Substitutions in a minibinder against a beetle C-type lectin domain

The target is a C-type lectin domain-containing protein from Callosobruchus maculatus, or possibly one domain of it: MKLVSIESLEKSELLVAGLTQFLGDSQSMKFWTSGKRYGNTWIWDSTGYPARYTNWGPGQPSKKGRKKTCIEAVLNITAETLKWNNMDCSVANYFICESPVHSQVHYVEP

The starting design is a 68-residue minibinder: MLKLKRKKLGDIELLLIYDEDTDTLYVIPRKASNGIFKADAPQDNAEELDEYFDENGFSPETFKKEIQ

The predicted pose of the binder on its target:
């Protein structure tokens, strides 16, 4: 499995819907994604594509932390939002993994 | 359409979100005991989760069979 990539509003909304069903008694939780900064570009490591859709929280991404190179998703249950922060990758968070369920052909070069 | 399930696998609780429209499983591991599935190196912890799944006989395919 790979860390989640949040490429669209629709994917963000399904994650909020699913997470709020499980976590309705929690106030806020933070989850690592596959998002990482390479230079001035945010890329989903799980896909290799740049983040075209963004959902940064207020004042994010922060420009003041050279180590804040990972994307964390912040669930706000009351607001039903999943806004992003950049954060130091060494900070401990929960995380979301994703995988296709079908046995898709894995192209492993022989 | 989303299908949601909590699953205990060994010492951890899994929160499972299955999206039928994209045939995609989302997995959020949580501590069920003194074990912690919090990442201080996010990519490495996703790989550790895969190893834990293999050891306990879990896969996205086995989960889909359970919900069918």
């Amino acid at each position: 499995m790979k860390l989640v990539s949040i490429e669209s509003l629709e994917k963000s909304e399904l994650l909020v819907a699913g997470l709020t069903q499980f976590l309705g008694d929690s106030q806020s939780m933070k989850f690592w994604t596959s998002g990482k900064r390479y230079g001035n570009t945010w890329i989903w490591d799980s896909t290799g594509y740049p983040a075209r859709y963004t959902n940064w929280g207020p004042g994010q991404p922060s420009k003041k932390g050279r180590k804040k190179t990972c994307i964390e998703a912040v669930l706000n249950i009351t607001a039903e939002t999943l806004k992003w922060n950049n954060m130091d990758c060494s900070v401990a968070n929960y995380f979301i993994c994703e995988s296709p369920v079908h046995s898709q052909v894995h192209y492993v070069e022989p | 359409m989303l299908k949601l399930k909590r699953k205990k696998l060994g010492d951890i609780e899994l929160l499972l979100i299955y999206d039928e429209d994209t045939d995609t499983l989302y997995v959020i591991p949580r501590k069920a005991s003194n074990g912690i599935f919090k990442a201080d190196a996010p990519q490495d912890n996703a790989e550790e989760l895969d190893e834990y799944f293999d050891e306990n006989g879990f896969s996205p395919e086995t989960f889909k069979k359970e919900i069918q």

The binder's third strand pairs with the target's edge, making backbone hydrogen bonds to target C97, S99 and V101. From this strand, binder Y26 and I28 reach into a largely hydrophobic patch that includes target L14, L15, L19, F31 and I96, while the first two strands cover the target helix around F22. A binder loop runs past target W32, N93 and F95. The binder's first helix lies against target M1, and its second against target V101.

All structures and effects described here are computational predictions, judged at the binding interface, and none has been measured. Each variant is made from the running best, initially the starting design, and compared with it.

The variant L4I/T24V/A39L/F53H has lower predicted affinity. On the binder's first strand, I4 keeps the contact with target Q21 but loses target F22, as does the unchanged binder I17. In the loop, L39 retains alanine's contacts and adds a backbone hydrogen bond to target W32, while binder V24 and H53 touch what their predecessors did. Thinner coverage of F22 may be the cost, though the four substitutions cannot be separated.

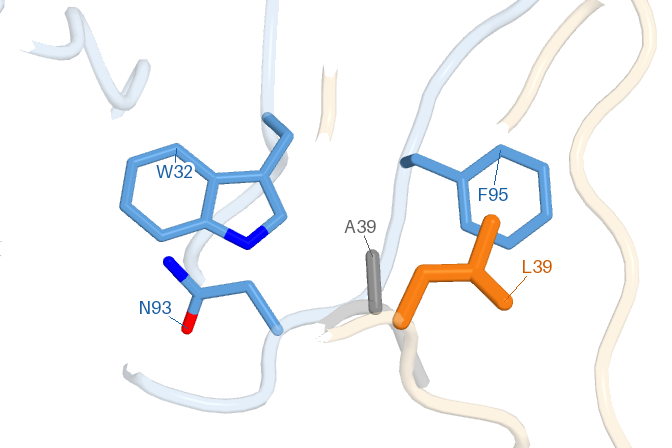
A39L beside target W32, N93 and F95, with the old side chain in gray, the new one in orange and target residues in blue. Here and below, any dashes link polar atoms that lie close in one sampled model; some don't hold up in repeat predictions, and the text doesn't count them.

With Y26L/P29L, the design is far less likely to bind, by the model, which cannot place it reliably on the target. Binder Y26 had spanned target V4, K11, L14, L15, I96 and E98, and binder P29 had rested on target F95. Leucine lacks both tyrosine's reach and proline's backbone restraint, so either substitution could unsettle the pairing strand.

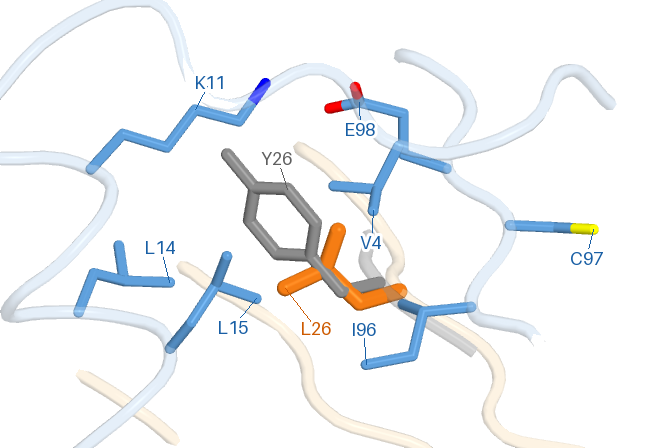
Y26L with target V4, K11, L14, L15, I96, C97 and E98.

L16E/Q43N is a poorer predicted binder. Binder position 16 only grazes target F22 with either side chain. In the first helix, shortening Q43 to asparagine removes its faint contact with target L3 and S34. Such small differences explain little, although a new charge on a strand might also disturb the binder's own fold.

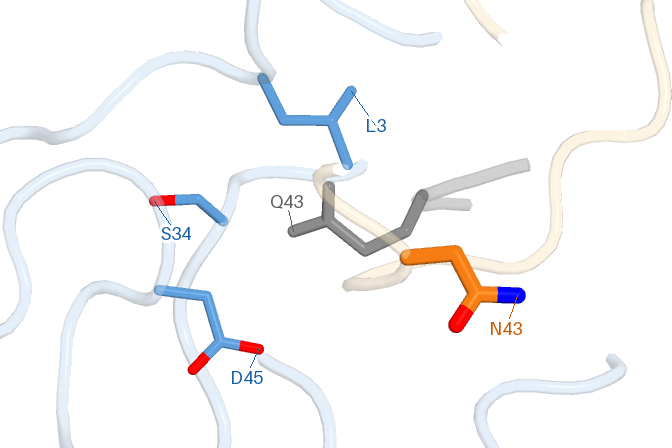
Q43N with target L3, S34 and D45.

A39S raises predicted affinity and becomes the running best. The serine keeps the backbone pairing with target N93 and the contact with target F95, and gains a backbone hydrogen bond to target W32. Binder T24 also settles against target E98. Leucine made the same W32 bond in a variant that fared worse, so the bond neither requires a hydroxyl nor guarantees a gain. A small side chain may simply let this loop sit comfortably.

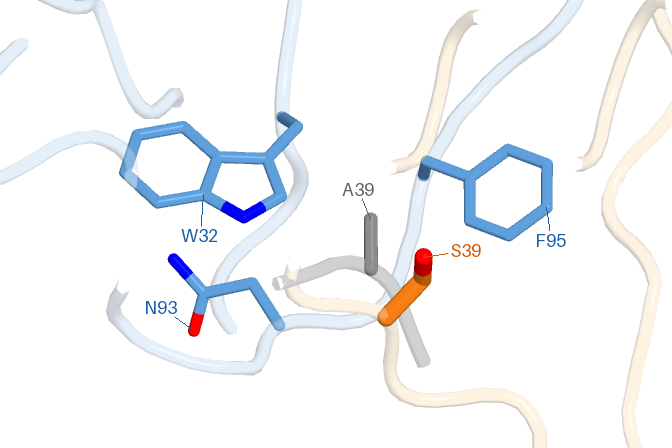
A39S with target W32, N93 and F95.

Predicted affinity falls with A46N. This position in the binder's first helix lies just within reach of target M1, F95 and C97, before and after. The losses occur elsewhere: binder D50 stops packing against target M1, P42 leaves target L3, and T24 leaves target E98. Asparagine is larger than alanine and less suited to a helix, so it may nudge this segment out of place.

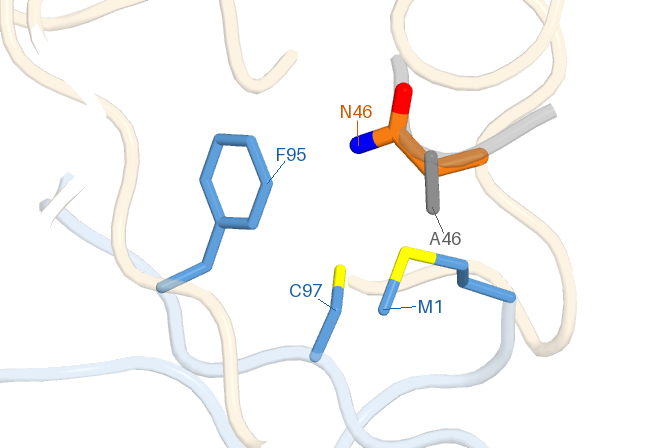
A46N with target M1, F95 and C97.

K38Y leaves predicted affinity about the same. The lysine in the binder's loop lay along target A92, N93 and Y94, and the tyrosine keeps A92 and N93. Binder T24 and P42 again lose their contacts with target E98 and L3, which suggests that those losses alone do not decide an outcome. An aromatic ring brings no evident advantage here.

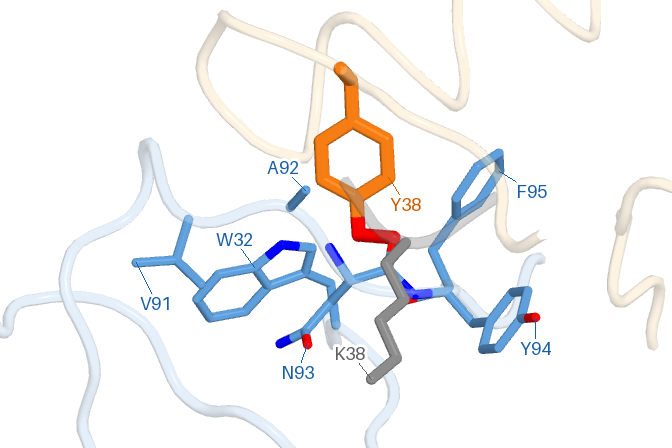
K38Y with target W32, V91, A92, N93, Y94 and F95, the old binder laid onto the new pose.

The pair I36Q/K38Y is about as likely to bind as the running best, by the model. Binder I36 had no lasting contact, whereas Q36 reaches target Y94. Meanwhile binder Y38 lets go of the target altogether. The loop seems to trade one peripheral contact for another, and the running best is unchanged.

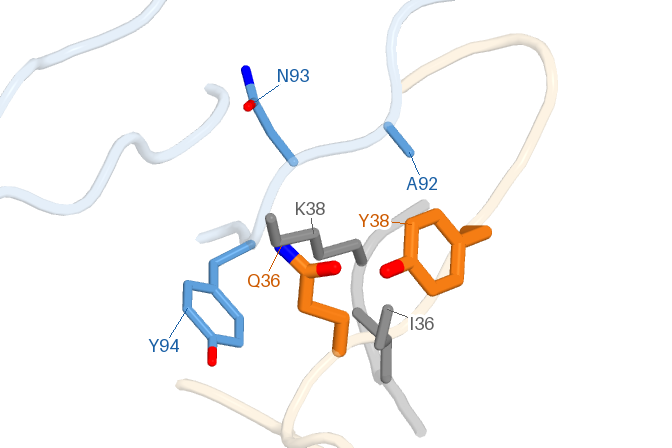
I36Q/K38Y with target A92, N93 and Y94.

L2I/I17V gives a poorer predicted binder. Both binder residues keep their partners on the target helix, L14 and A17 for position 2 and G18 and F22 for position 17. Only the contact between binder T24 and target E98 disappears, so the contacts offer no clear explanation. The smaller valine or the differently branched isoleucine may fill the space less snugly.

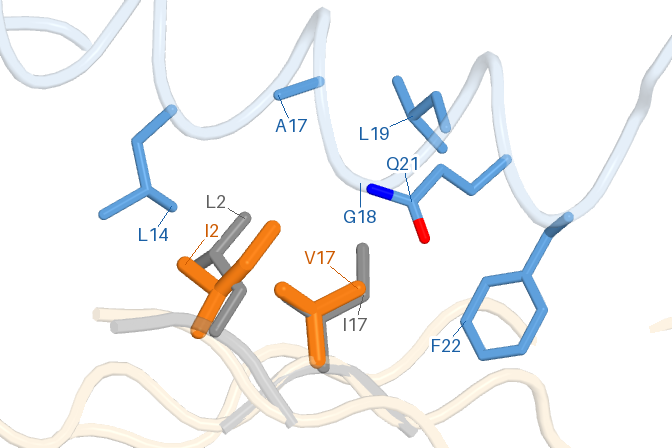
L2I/I17V with target L14, A17, G18, L19, Q21 and F22.

Predicted affinity is higher for F37Q/P42S, which is carried forward as the running best. Both loop positions give up packing: binder F37 had lain on target F95, and P42 on target L3, W32 and F95, while their replacements only brush the surface. In exchange, binder A41 now packs against target W32 and C70, and binder L4 gains target G18. Removing a bulky ring and a rigid proline plausibly lets the loop settle differently, but neither can be credited alone.

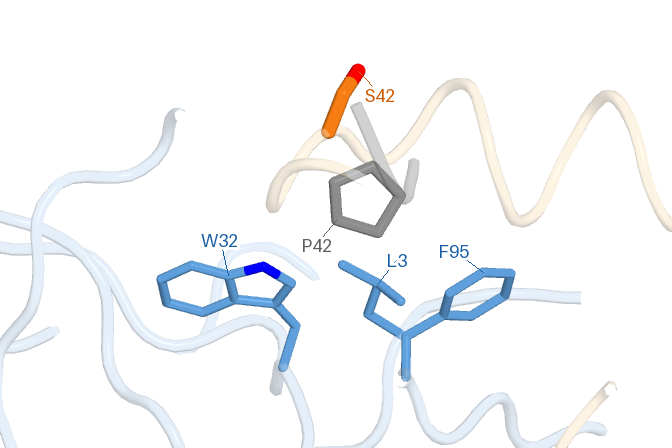
P42S with target L3, W32 and F95.

L25K/P29L/Q43M/K64I is a far poorer predicted binder, with no dependable bound arrangement. In the running best, binder L25 pairs with target S99, P29 rests on target F95, Q43 hydrogen bonds to the backbone of target L3, and K64 touches target V101 and H102. Methionine lacks glutamine's amide, and lysine puts a charge on the pairing strand. P29L is shared with the earlier variant that could not be placed, making it a suspect without isolating it.

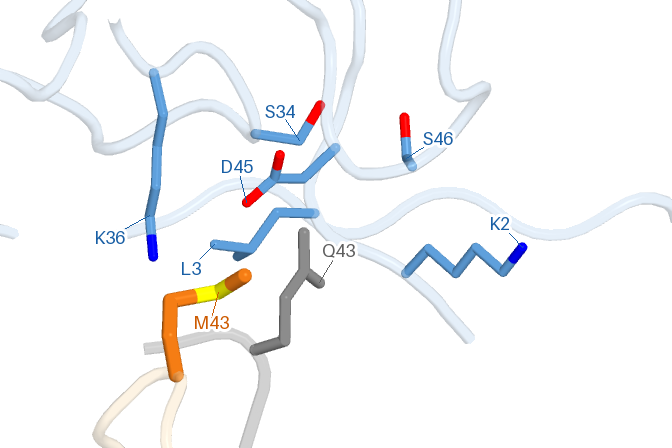
Q43M with target K2, L3, S34, K36, D45 and S46, the variant laid onto the earlier design's pose.

D50L lowers predicted affinity sharply. The aspartate in the binder's first helix hydrogen bonded to the backbone of target M1. Leucine packs against target M1, K2 and C97, but its side chain cannot make that bond. The binder shifts on the target, and binder L4 and K38 lose contacts while D23 and D40 gain others. The inference is that a polar anchor here is worth more than added hydrophobic surface.

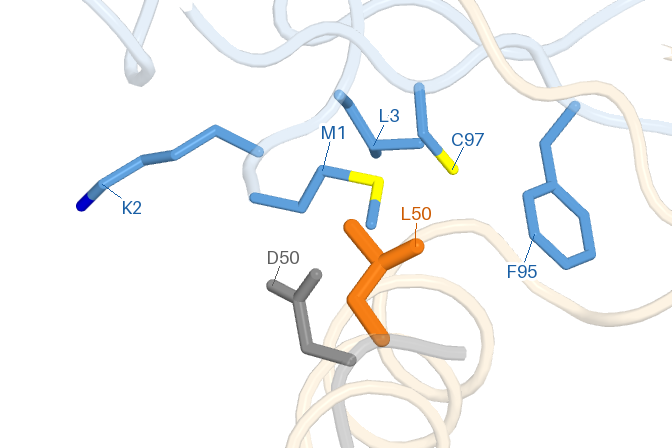
D50L with target M1, K2, L3, F95 and C97, the old binder laid onto the new pose.

I36Q/D44I/N45A/D50E is more likely to bind, by the model, and takes over as the running best. Binder E50 preserves the hydrogen bond to target M1 on a longer side chain, and A45 still packs against target F95. Binder Q36 barely reaches F95, and position 44 stays clear of the target. Elsewhere, binder L49 gains target M1 and R30 gains target L23, while K38 loses target A92. Alanine and glutamate favor helices more than the residues they replace, so a steadier helix may contribute, but the gain belongs to the group.

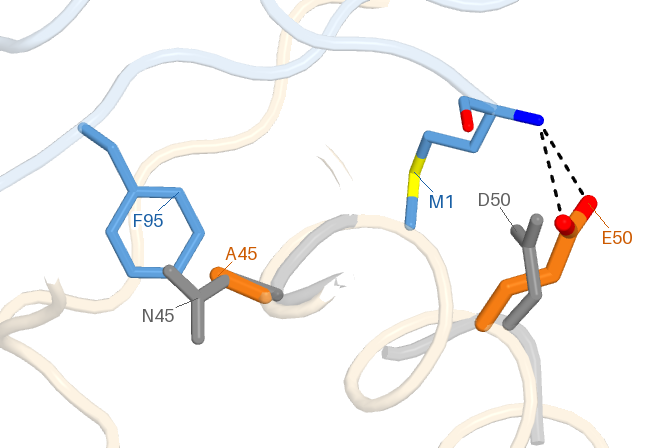
D50E and N45A with target M1 and F95.

For K38Y/P60V, predicted affinity is lower. Binder Y38 keeps lysine's contacts with target N93 and Y94. In the second helix, P60 had packed against target V101, but V60 meets target M1 and S99 instead. Binder Y18 and K64 also leave V101, and D23 loses its backbone pairing with it, although L25 adds a bond to target S99. Since K38Y was neutral in an earlier background, P60V and the loosened hold on V101 are the likelier cause.

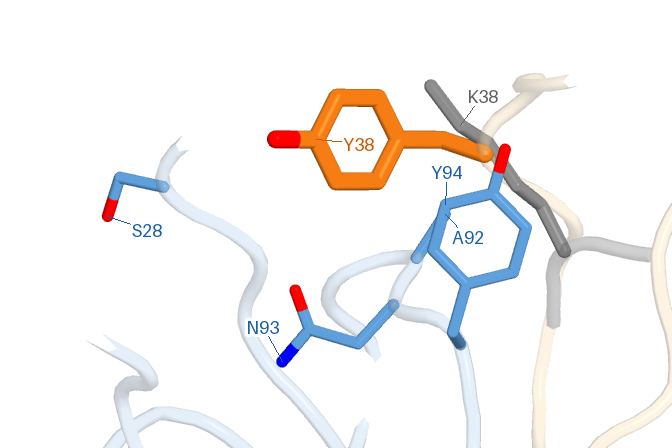
K38Y with target S28, A92, N93 and Y94, the old binder laid onto the new pose.

The model finds D11K/L49M much less likely to bind. Binder position 11 sits in a loop with no regular target contact, whichever charge it carries. Binder L49 had packed against target M1, whereas the more flexible methionine only skims target C97, and binder R30 loses target L23. Poorer packing around M1 is a reasonable explanation, though an indirect effect of the charge reversal cannot be excluded.

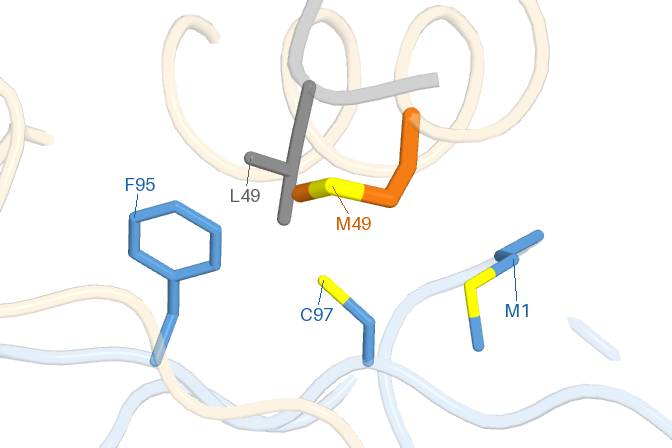
L49M with target M1, F95 and C97.

Q37G makes the design a poorer predicted binder. In the running best, this loop glutamine packs against target Y94. Glycine leaves only glancing contact with target N93, Y94 and F95, and binder R30 loses target L23. Although phenylalanine proved dispensable here, having no side chain probably costs useful surface and makes the loop too mobile.

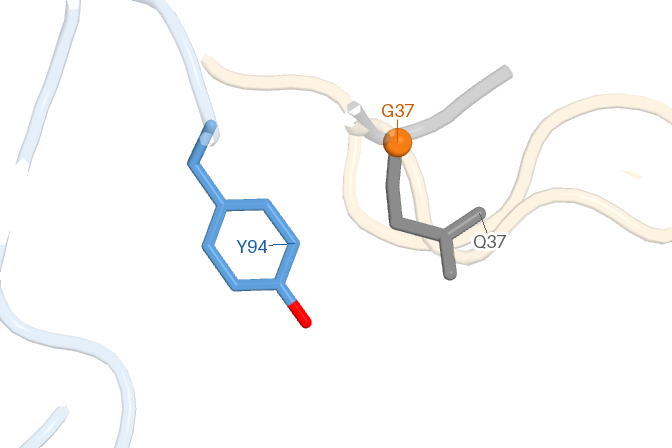
Q37G with target Y94.

A large drop in predicted affinity follows D23N/S42Q/F53L/K64R. Binder N23 keeps the backbone pairing with target V101 but no longer packs against it. Binder L53 and R64 retain target M1 and V101, respectively. The larger Q42 reaches target L3 and W32, while binder Q37 loses target Y94 and K38 loses target N93, hinting at a displaced loop. With other contacts gained as well, the size of the drop is not well explained.

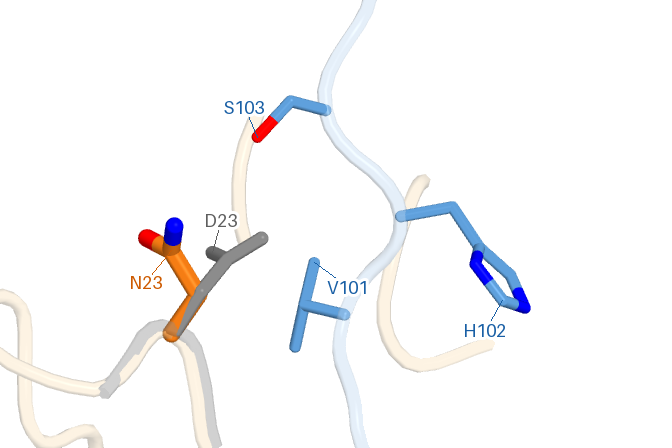
D23N with target V101, H102 and S103.

L15D/L25V/I28V/P29A has far lower predicted affinity. Binder D15 sets a charge against target F22 and loses target L23. Binder V25 keeps its backbone pairing, but the shorter V28 no longer reaches target L19, and A29 loses target F95. Even the unchanged binder Y26 gives up target I96. Together the substitutions appear to hollow out the hydrophobic center of the interface.

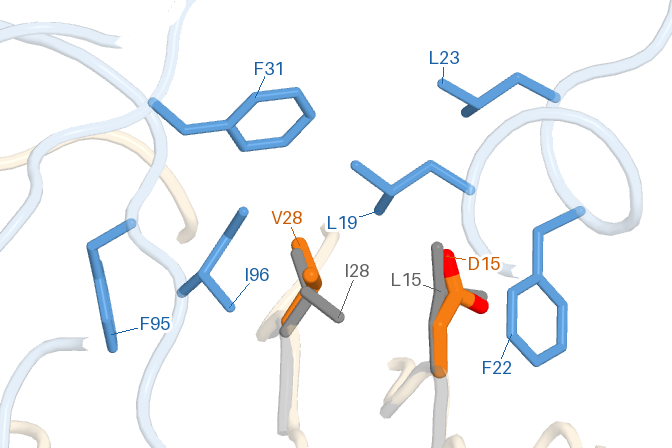
I28V and L15D with target L19, F22, L23, F31, F95 and I96.

The best design overall carries I36Q/F37Q/A39S/P42S/D44I/N45A/D50E. It is a far better predicted binder than the starting design, and its interface is modelled with confidence: MLKLKRKKLGDIELLLIYDEDTDTLYVIPRKASNGQQKSDASQIAAEELEEYFDENGFSPETFKKEIQ

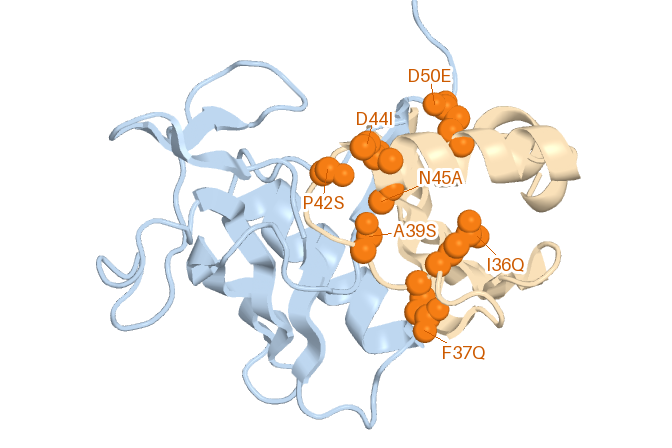
The final complex, with the target in pale blue, the binder in pale orange and side chains that differ from the start as orange spheres.

For this target, the predictions favor a binder strand paired with target C97, S99 and V101, carrying a large aromatic at position 26, a full-sized hydrophobic side chain at 28 and proline at 29. They also favor nonpolar coverage of the target helix around F22 by binder L4, L15 and I17. These preferences rest on variants with several substitutions, so they are firmer for each region than for any one residue.

In the binder's loop, the predictions favor serine at 39 and the pairing of Q37 with S42, which leaves A41 against target W32 and C70. Position 38 accepts lysine or tyrosine. In the first helix, they favor an acidic side chain at 50 that bonds to the backbone of target M1, supported by L49 and a small residue at 46. At target V101, they favor keeping binder D23 and P60. The changes to avoid are a hydrophobic replacement at 50, glycine at 37, asparagine at 46, and combinations that shrink or add charge to the hydrophobic center.